# Mutating an antibody Fv against a RelE/ParE family protein

The target was a plasmid stabilization system protein of the RelE/ParE family, from Lachnospiraceae. The antibody's site on it was a mostly helical surface with a short stretch of strand.

Target sequence: MIYNIISTEEMEILLDECIRYLIFKLKNKGAAQHLLEGVSQIYDMLETNPYVYKISQDYFMKSFEYHEAKVTGMDYVIIYKIVDKNVYILGIFHTLENYENKIRLFWKKDIF

Starting Fv: VH: EVQLVESGGGLVQPGGSLRLSCAASGYDFSRGFTHWVRQAPGKGLEWIGEIEARYLFTNYADSVKGRFTISADTSKNTAYLQMNSLRAEDTAVYYCARGKFLFAFDYWGQGTLVTVSS VL: DIQMTQSPSSLSASVGDRVTITCRASQSGRFFLHWYQQKPGKAPKLLIKYANQLESGVPSRFSGSRSGTDFTLTISSLQPEDFATYYCQQSNIWSHTFGQGTKVEIK

Computed backbone of the complex, before any changes:
Amino acid sequence: MIYNIISTEEMEILLDECIRYLIFKLKNKGAAQHLLEGVSQIYDMLETNPYVYKISQDYFMKSFEYHEAKVTGMDYVIIYKIVDKNVYILGIFHTLENYENKIRLFWKKDIF
Amino acid sequence: EVQLVESGGGLVQPGGSLRLSCAASGYDFSRGFTHWVRQAPGKGLEWIGEIEARYLFTNYADSVKGRFTISADTSKNTAYLQMNSLRAEDTAVYYCARGKFLFAFDYWGQGTLVTVSS
Amino acid sequence: DIQMTQSPSSLSASVGDRVTITCRASQSGRFFLHWYQQKPGKAPKLLIKYANQLESGVPSRFSGSRSGTDFTLTISSLQPEDFATYYCQQSNIWSHTFGQGTKVEIK
Repeated sequence: MIYNIISTEEMEILLDECIRYLIFKLKNKGAAQHLLEGVSQIYDMLETNPYVYKISQDYFMKSFEYHEAKVTGMDYVIIYKIVDKNVYILGIFHTLENYENKIRLFWKKDIF
Repeated sequence: EVQLVESGGGLVQPGGSLRLSCAASGYDFSRGFTHWVRQAPGKGLEWIGEIEARYLFTNYADSVKGRFTISADTSKNTAYLQMNSLRAEDTAVYYCARGKFLFAFDYWGQGTLVTVSS
Repeated sequence: DIQMTQSPSSLSASVGDRVTITCRASQSGRFFLHWYQQKPGKAPKLLIKYANQLESGVPSRFSGSRSGTDFTLTISSLQPEDFATYYCQQSNIWSHTFGQGTKVEIK
């Protein structure tokens, strides 16, 4: 079965911020390219195997069945949900930030 | 409304120079990339370079590297393409485009024609 | 440099036909792919981003897909306004490359 991958506006904003930080603050285009390749690999996996990544252990995210996909070899996590044939990519976060609280704030602002 | 407007095209002799402008409006010019893409008469699209306006980072295609320079003035929301040592094969319509997330070019100008001929 | 091979270079079709255009990448998994439509005398228009996500306002008869290094743009039922030249674009941090273009003409 093939799922439709939908990058939300928030995902696009968050990924752009990660990429710009790597390129311009850290001066590391190689890491930026590696992150983009890792995101692409996750998108490819989700088209056919969206349940391969586990549901979050965070109480709030678990209650909405949000999944966490870790980018291989990097400290980034993609948060997504599955609705019928659609996979909504909700955001990307550094694993060391408090992304659970950011997601709760997005929910309160009716972002997701 | 997002707009990009190229200007500065014209007729120039081989070996000459020309400067193109790309005036941007309706968005934060300092975020993302501005790209230059050209199209020779009857031919396909060729990406030739980019600038990120906040940090003035540039990148060029091999076909123009060393001859073309991209710059930007954020106070004017304008990117520039300085073309030097022009050749007949540089004859094309020159577009500027806004680069968005993952380098999708979502807004384009209408183009300005550069003709390099004796 | 990353190379895109776009095929066919041109095709003739009638209104209502299914049209398929293919771009093949020289390498897998290292770039993002987008599709553009260009009408004579006009700038290109973004149709599909990230291989398969339609840009806002693009009719649902357009679709994109990927199989390995092969990317496909499909028009399920060609309309009069779809006669144009179509380009794929491959991008990464280092470079941006367009396919050669496919001209879709009235049969």

The helices presented acidic residues (E9, E12, D16, D44), basic ones (R20, K29) and hydrophobic ones (L15, I19, I23, F24, L36), while the strand contributed I5 to S7. Antibody residues are labelled heavy or light and numbered sequentially along each chain; unlabelled residues are the target's. All structures and outcomes here were computed, and none was tested experimentally.

## Round 1: heavy E52Y, light F32D, light Y50K

In the starting design, heavy E52 formed a salt bridge with R20 and lay against F24, light F32 covered L36 and S40, and light Y50 hydrogen-bonded to E12. With all three replaced, predicted binding was far weaker, so the start remained the running best.

The mutant could not be placed reliably on the target, leaving no contacts to interpret and no way to apportion blame.

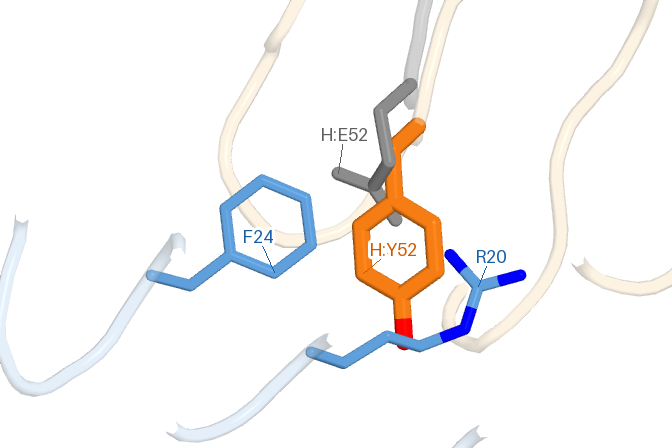
Heavy E52Y near R20 and F24, with the old side chain gray, the new one orange and target residues blue. The close-ups each come from a single predicted structure, whose polar contacts are dashed; the description keeps to bonds found in a majority of the models.

## Round 2: heavy R31Y, heavy F33W

In CDR-H1, heavy R31 only grazed D16, E17 and R20, and heavy F33 grazed F24. Predicted affinity increased with these mutations, and both entered the running best.

The new rings also made only glancing contacts, the tyrosine with R20 and the tryptophan with I23 and F24. The benefit may have been indirect, since heavy N59 gained a hydrogen bond to K29 and the light chain added packing against V39 and S7.

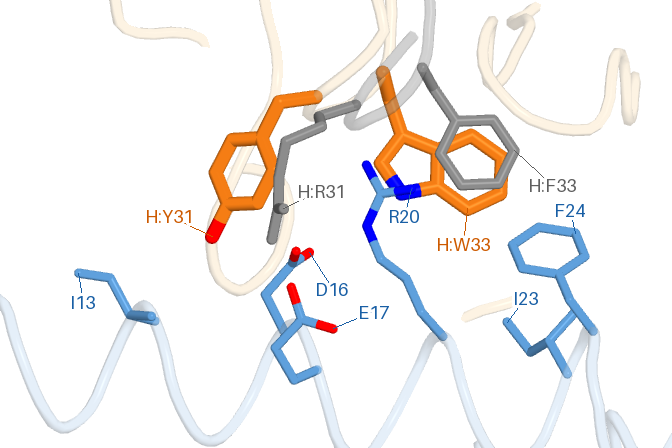
Heavy R31Y and F33W with D16, E17, R20, I23 and F24.

## Round 3: light Q53W, light I93S

Light Q53 in CDR-L2 rested on I6 and S7 and hydrogen-bonded to the S7 backbone. Light I93 in CDR-L3 sat among I23, A32, Q33 and L36. The pair was predicted to be strongly deleterious and was dropped.

The tryptophan touched I5, S7 and Y43 without the backbone bond, and the serine had only a hydrogen bond to Q33. Uncovering a hydrophobic patch was a plausible cost, though neither mutation was isolated.

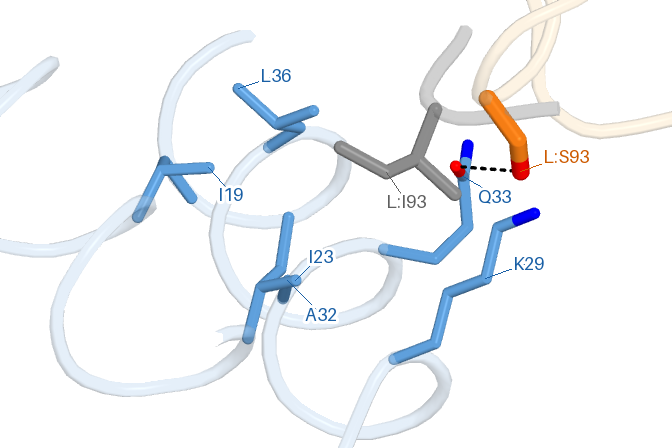
Light I93S with I23, A32, Q33 and L36.

## Round 4: light R30Y, light Q53V

Light R30 in CDR-L1 leaned on E37, while light Q53 held the strand at S7. Predicted binding was weaker after these swaps, and the running best stood.

The tyrosine still met E37, and the valine packed against I5 and Y43. Like tryptophan before it, valine gave up the S7 backbone bond, hinting that extra packing was a poor substitute.

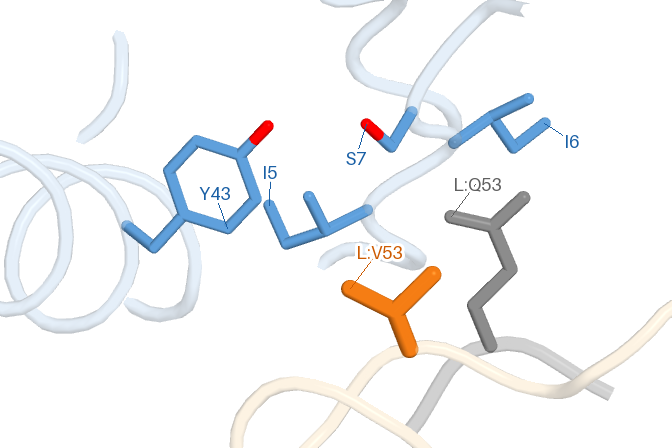
Light Q53V beside I5, I6, S7 and Y43.

## Round 5: heavy E52W

Heavy E52 in CDR-H2 touched R20 and F24 and paired with the charge of R20. Tryptophan here was predicted to diminish binding and was not kept.

The ring touched both residues but could not form the salt bridge, and CDR-L3 lost some packing on A32 and Q33. Lost charge, added bulk or both may have been responsible.

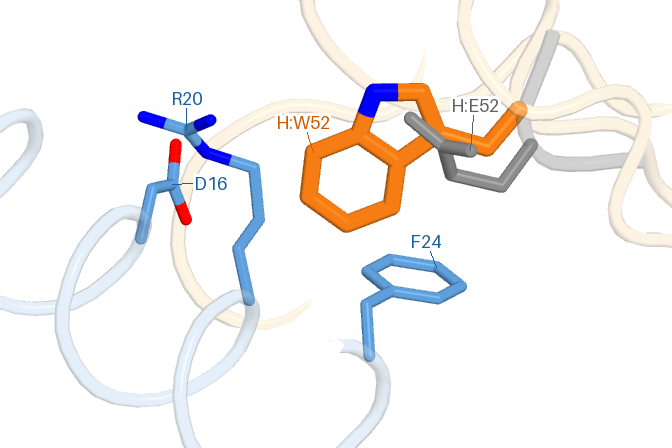
Heavy E52W with D16, R20 and F24.

## Round 6: heavy E52D, heavy Y55H, light R30H

Heavy E52 paired with R20, heavy Y55 rested on F24, and light R30 met E37. The combination was predicted to be neutral, leaving the running best unchanged.

Aspartate preserved the salt bridge, heavy H55 stayed on F24, and light H30 kept E37 while adding a hydrogen bond to Q41. The replacements apparently did much the same jobs.

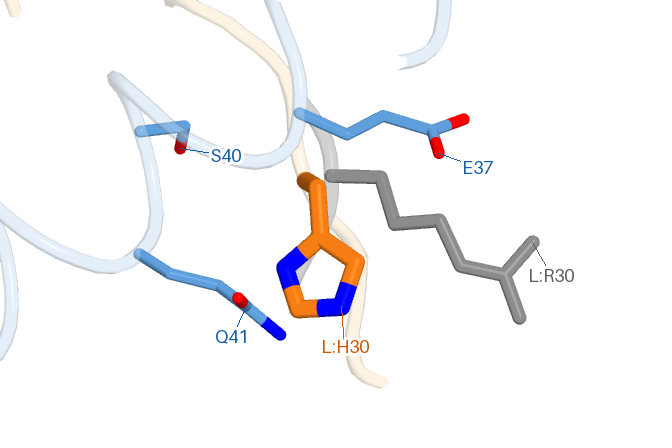
Light R30H near E37, S40 and Q41.

## Round 7: heavy F101R, heavy L102Y

In CDR-H3, heavy F101 lay against E12 and heavy L102 against L15. Predicted affinity decreased when both were mutated, and the pair was set aside.

The arginine contacted E12, I13 and D16 and hydrogen-bonded to the E12 backbone, while the tyrosine spanned L15 and L36. Those contacts did not explain the decline, although the light chain lost packing on V39 and S7.

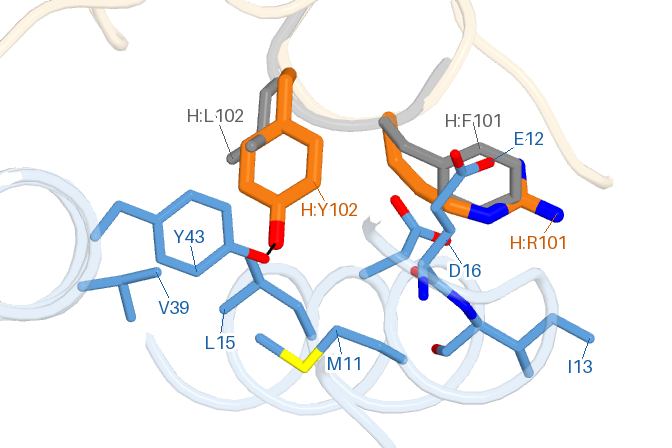
Heavy F101R and L102Y with E12, I13, L15 and D16.

## Round 8: heavy F101R

This time only heavy F101, the ring against E12, was changed. Predicted binding was stronger, and the mutation joined the running best.

The arginine stretched along E12, I13 and D16, an acidic surface that probably suited a positive side chain better than phenylalanine. The comparison also implicated heavy L102Y in round 7, perhaps because tyrosine was too large there.

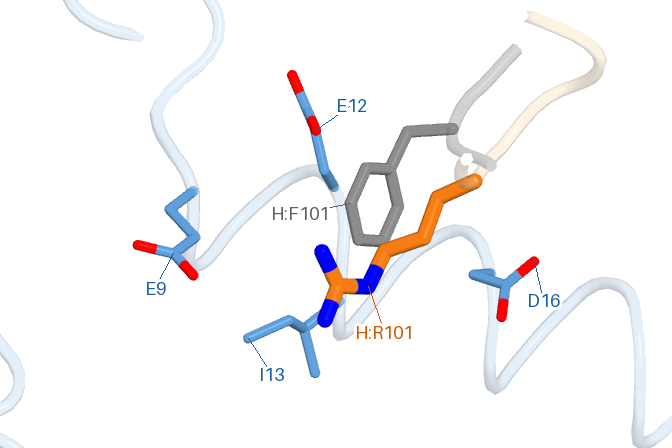
Heavy F101R with E9, E12, I13 and D16.

## Round 9: light I93Y

Light I93 was nestled among I23, K29, A32, Q33 and L36, with its backbone hydrogen-bonded to Q33. Tyrosine was predicted to be deleterious, so the isoleucine stayed.

The tyrosine instead packed against I19 and I23 and hydrogen-bonded to D16, while heavy F57 and heavy N59 lost hold of K29. The long ring probably did not fit where the compact isoleucine had.

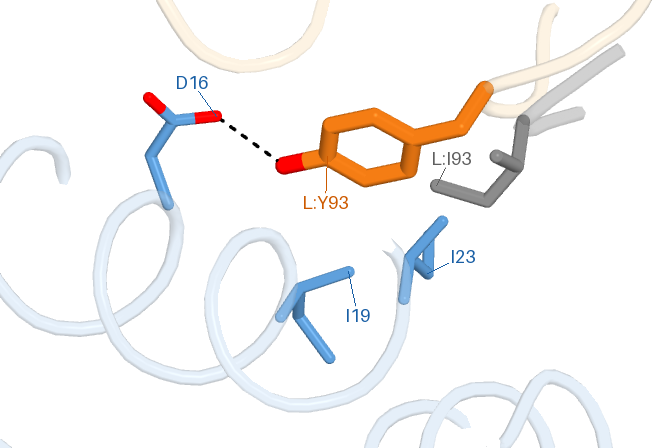
Light I93Y near D16, I19 and I23, with the old binder laid onto the new pose.

## Round 10: light W94T

Light W94, next along CDR-L3, covered K29 and Q33. Predicted affinity was about the same with threonine, which was not adopted.

The smaller residue still touched K29, though the hydrogen bond from heavy N59 to K29 disappeared. A large ring seemed dispensable here.

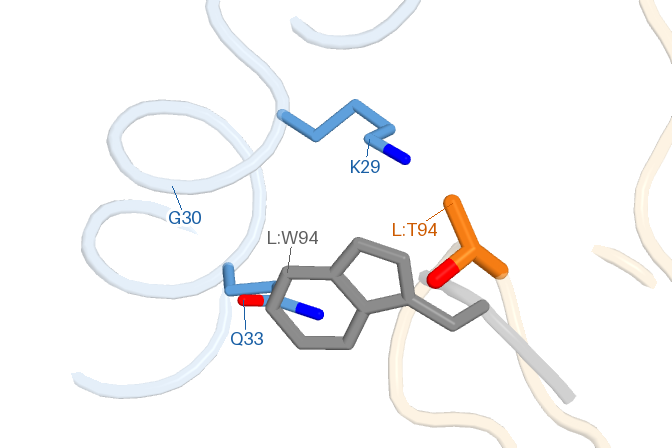
Light W94T with K29, G30 and Q33.

## Round 11: heavy F57D, light R30S, light F32L

Heavy F57 in CDR-H2 touched F24 and K29. Light R30 by now formed salt bridges with D44 and E47 and a backbone hydrogen bond to S40, and light F32 lay on L36. Together the mutations were predicted to boost binding, and all were carried forward.

The aspartate kept contact with F24 and added a salt bridge to K29. The serine retained the S40 bond, the leucine stayed on L36, and light G29 and light R66 gained hydrogen bonds to S40. Either the new charge pair or a better seated CDR-L1 could have supplied the gain.

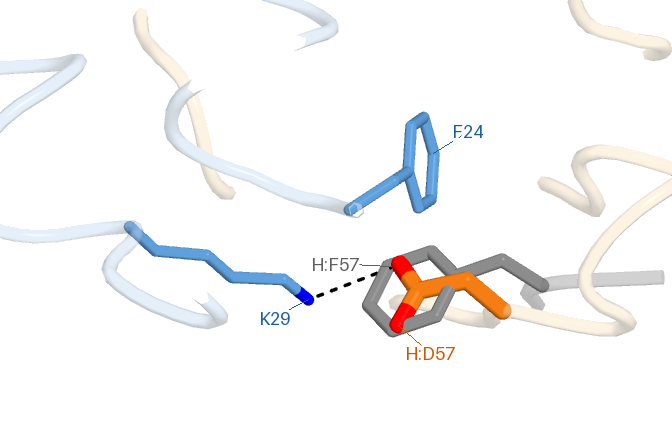
Heavy F57D with F24 and K29.

## Round 12: heavy R54G, heavy L102V

Heavy R54 sat near the like charge of R20. Heavy L102 packed against E12, L15 and D16, with a backbone hydrogen bond to D16. Shrinking both left predicted binding essentially unchanged, and the running best stood.

The glycine made no lasting contact, and the valine touched only L15. Relief of repulsion may have offset the lost contacts, or neither mattered much.

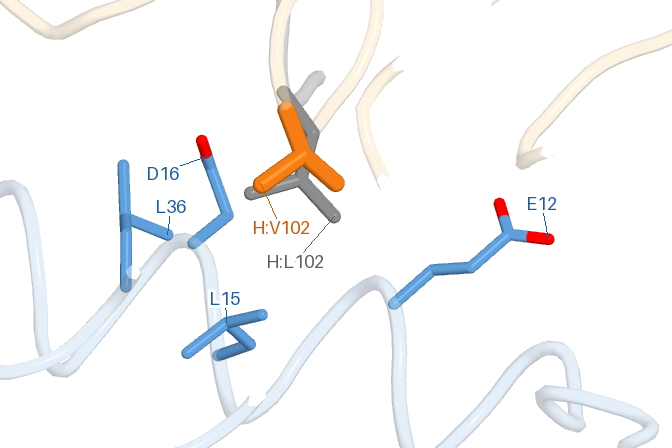
Heavy L102V with E12, L15, D16 and L36.

## Round 13: heavy K100E

Heavy K100 in CDR-H3 just brushed D16. Reversing its charge was predicted to be neutral, and the lysine was retained.

The glutamate made no persistent contact, suggesting the position was too peripheral for charge to count.

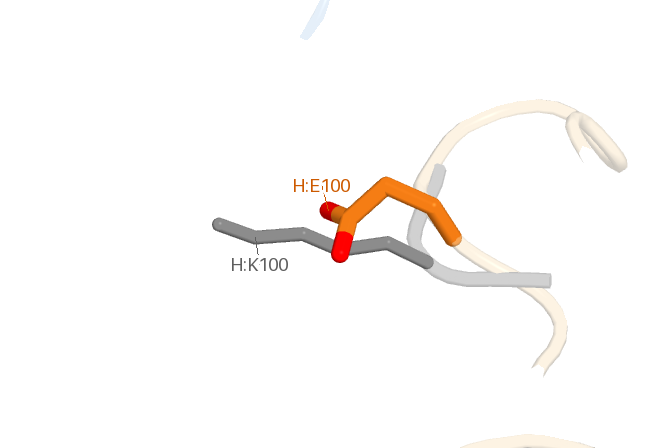
Heavy K100E, with no target residue close enough to draw.

## Round 14: heavy G32S, heavy E52Q, heavy F103L

Heavy G32 skimmed R20, heavy E52 held its salt bridge to R20, and heavy F103 had no stable contact with the target. Predicted affinity decreased, and the set was discarded.

The glutamine kept only F24, and neither other new residue engaged the target. Heavy R101 also lost I13, and heavy L102 its bond to D16, so a shift in CDR-H3 may have contributed alongside the missing salt bridge.

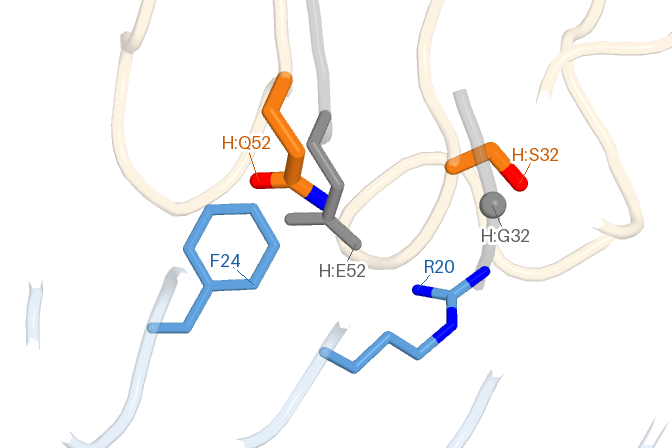
Heavy E52Q and G32S with R20 and F24.

## Round 15: heavy G32S

Heavy G32, in CDR-H1 at the fringe of R20, was next mutated alone. Predicted binding hardly moved, and the glycine stayed.

The serine did not engage the target, and by itself seemed an unlikely cause of the decline in round 14.

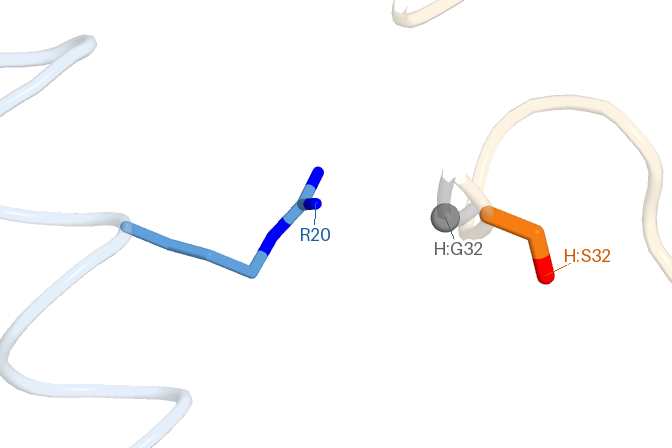
Heavy G32S near R20.

## Round 16: heavy E52Q, heavy R54G

These mutations removed both the salt bridge from heavy E52 to R20 and the nearby positive charge of heavy R54. The pair was predicted to be neutral and was not carried forward.

The glutamine again touched only F24, while heavy Y31 and heavy W33 picked up contacts with R20. The salt bridge thus appeared dispensable, at least once the repelling arginine was gone. Round 14 could have reflected either heavy F103L or losing the acid while heavy R54 remained.

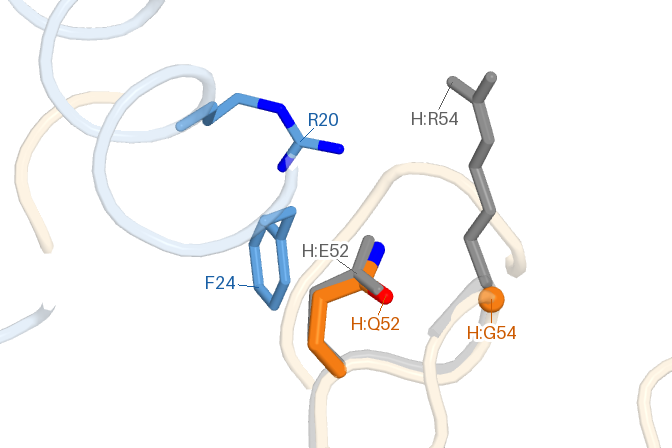
Heavy E52Q and R54G with R20 and F24.

## Round 17: heavy T58Y

Heavy T58 in CDR-H2 made only marginal contact with K29. Tyrosine left predicted affinity about level, and the running best was unchanged.

The larger side chain engaged K29 no better, which probably explained the indifference.

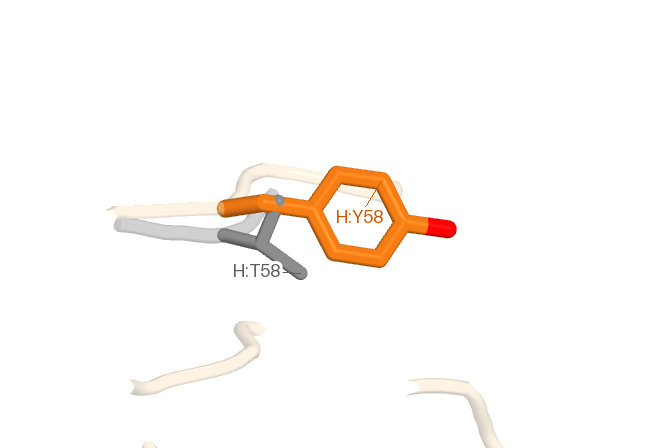
Heavy T58Y, with no target residue near enough to be shown.

## The overall best design

The best design came from round 11 and carried heavy R31Y, F33W, F57D and F101R with light R30S and F32L. Its predicted binding was far stronger than that of the start, and its interface was modelled with confidence.

Final Fv: VH: EVQLVESGGGLVQPGGSLRLSCAASGYDFSYGWTHWVRQAPGKGLEWIGEIEARYLDTNYADSVKGRFTISADTSKNTAYLQMNSLRAEDTAVYYCARGKRLFAFDYWGQGTLVTVSS VL: DIQMTQSPSSLSASVGDRVTITCRASQSGSFLLHWYQQKPGKAPKLLIKYANQLESGVPSRFSGSRSGTDFTLTISSLQPEDFATYYCQQSNIWSHTFGQGTKVEIK

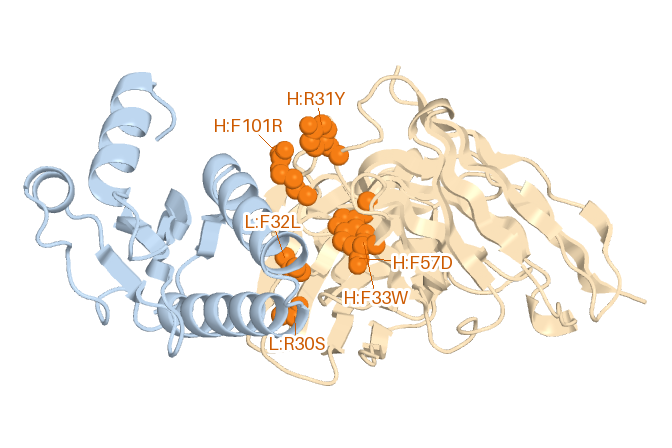
The final complex, with the target pale blue, the binder pale orange and side chains that differ from the start as orange spheres.

## What this target wants from a binder

The predictions favored matching the local charge. Arginine at heavy 101 was the only mutation predicted to be beneficial on its own, and in the final model it formed salt bridges with E9 and E12. Acids at heavy 52 and heavy 57 suited R20 and K29, although the first was replaceable in one context and the second was never tested alone. Light K49 and light R66, never mutated, paired with E12 and D44.

On the hydrophobic patches, the predictions favored moderately sized aliphatic side chains: isoleucine at light 93 against I23, A32 and L36, and leucine or possibly valine at heavy 102 against L15. Leucine or phenylalanine at light 32 covered L36, and rings at heavy 33 and heavy 55 met F24. At the strand, the favored designs kept light Q53 and its hydrogen bond to the S7 backbone.

The clearest things to avoid were large aromatics at heavy 52, heavy 102 and light 93, all predicted to diminish binding. Serine at light 93 and hydrophobic residues at light 53 were also suspect, but were tested only in combination. The single mutations at heavy 32, heavy 58, heavy 100 and light 94 made little predicted difference.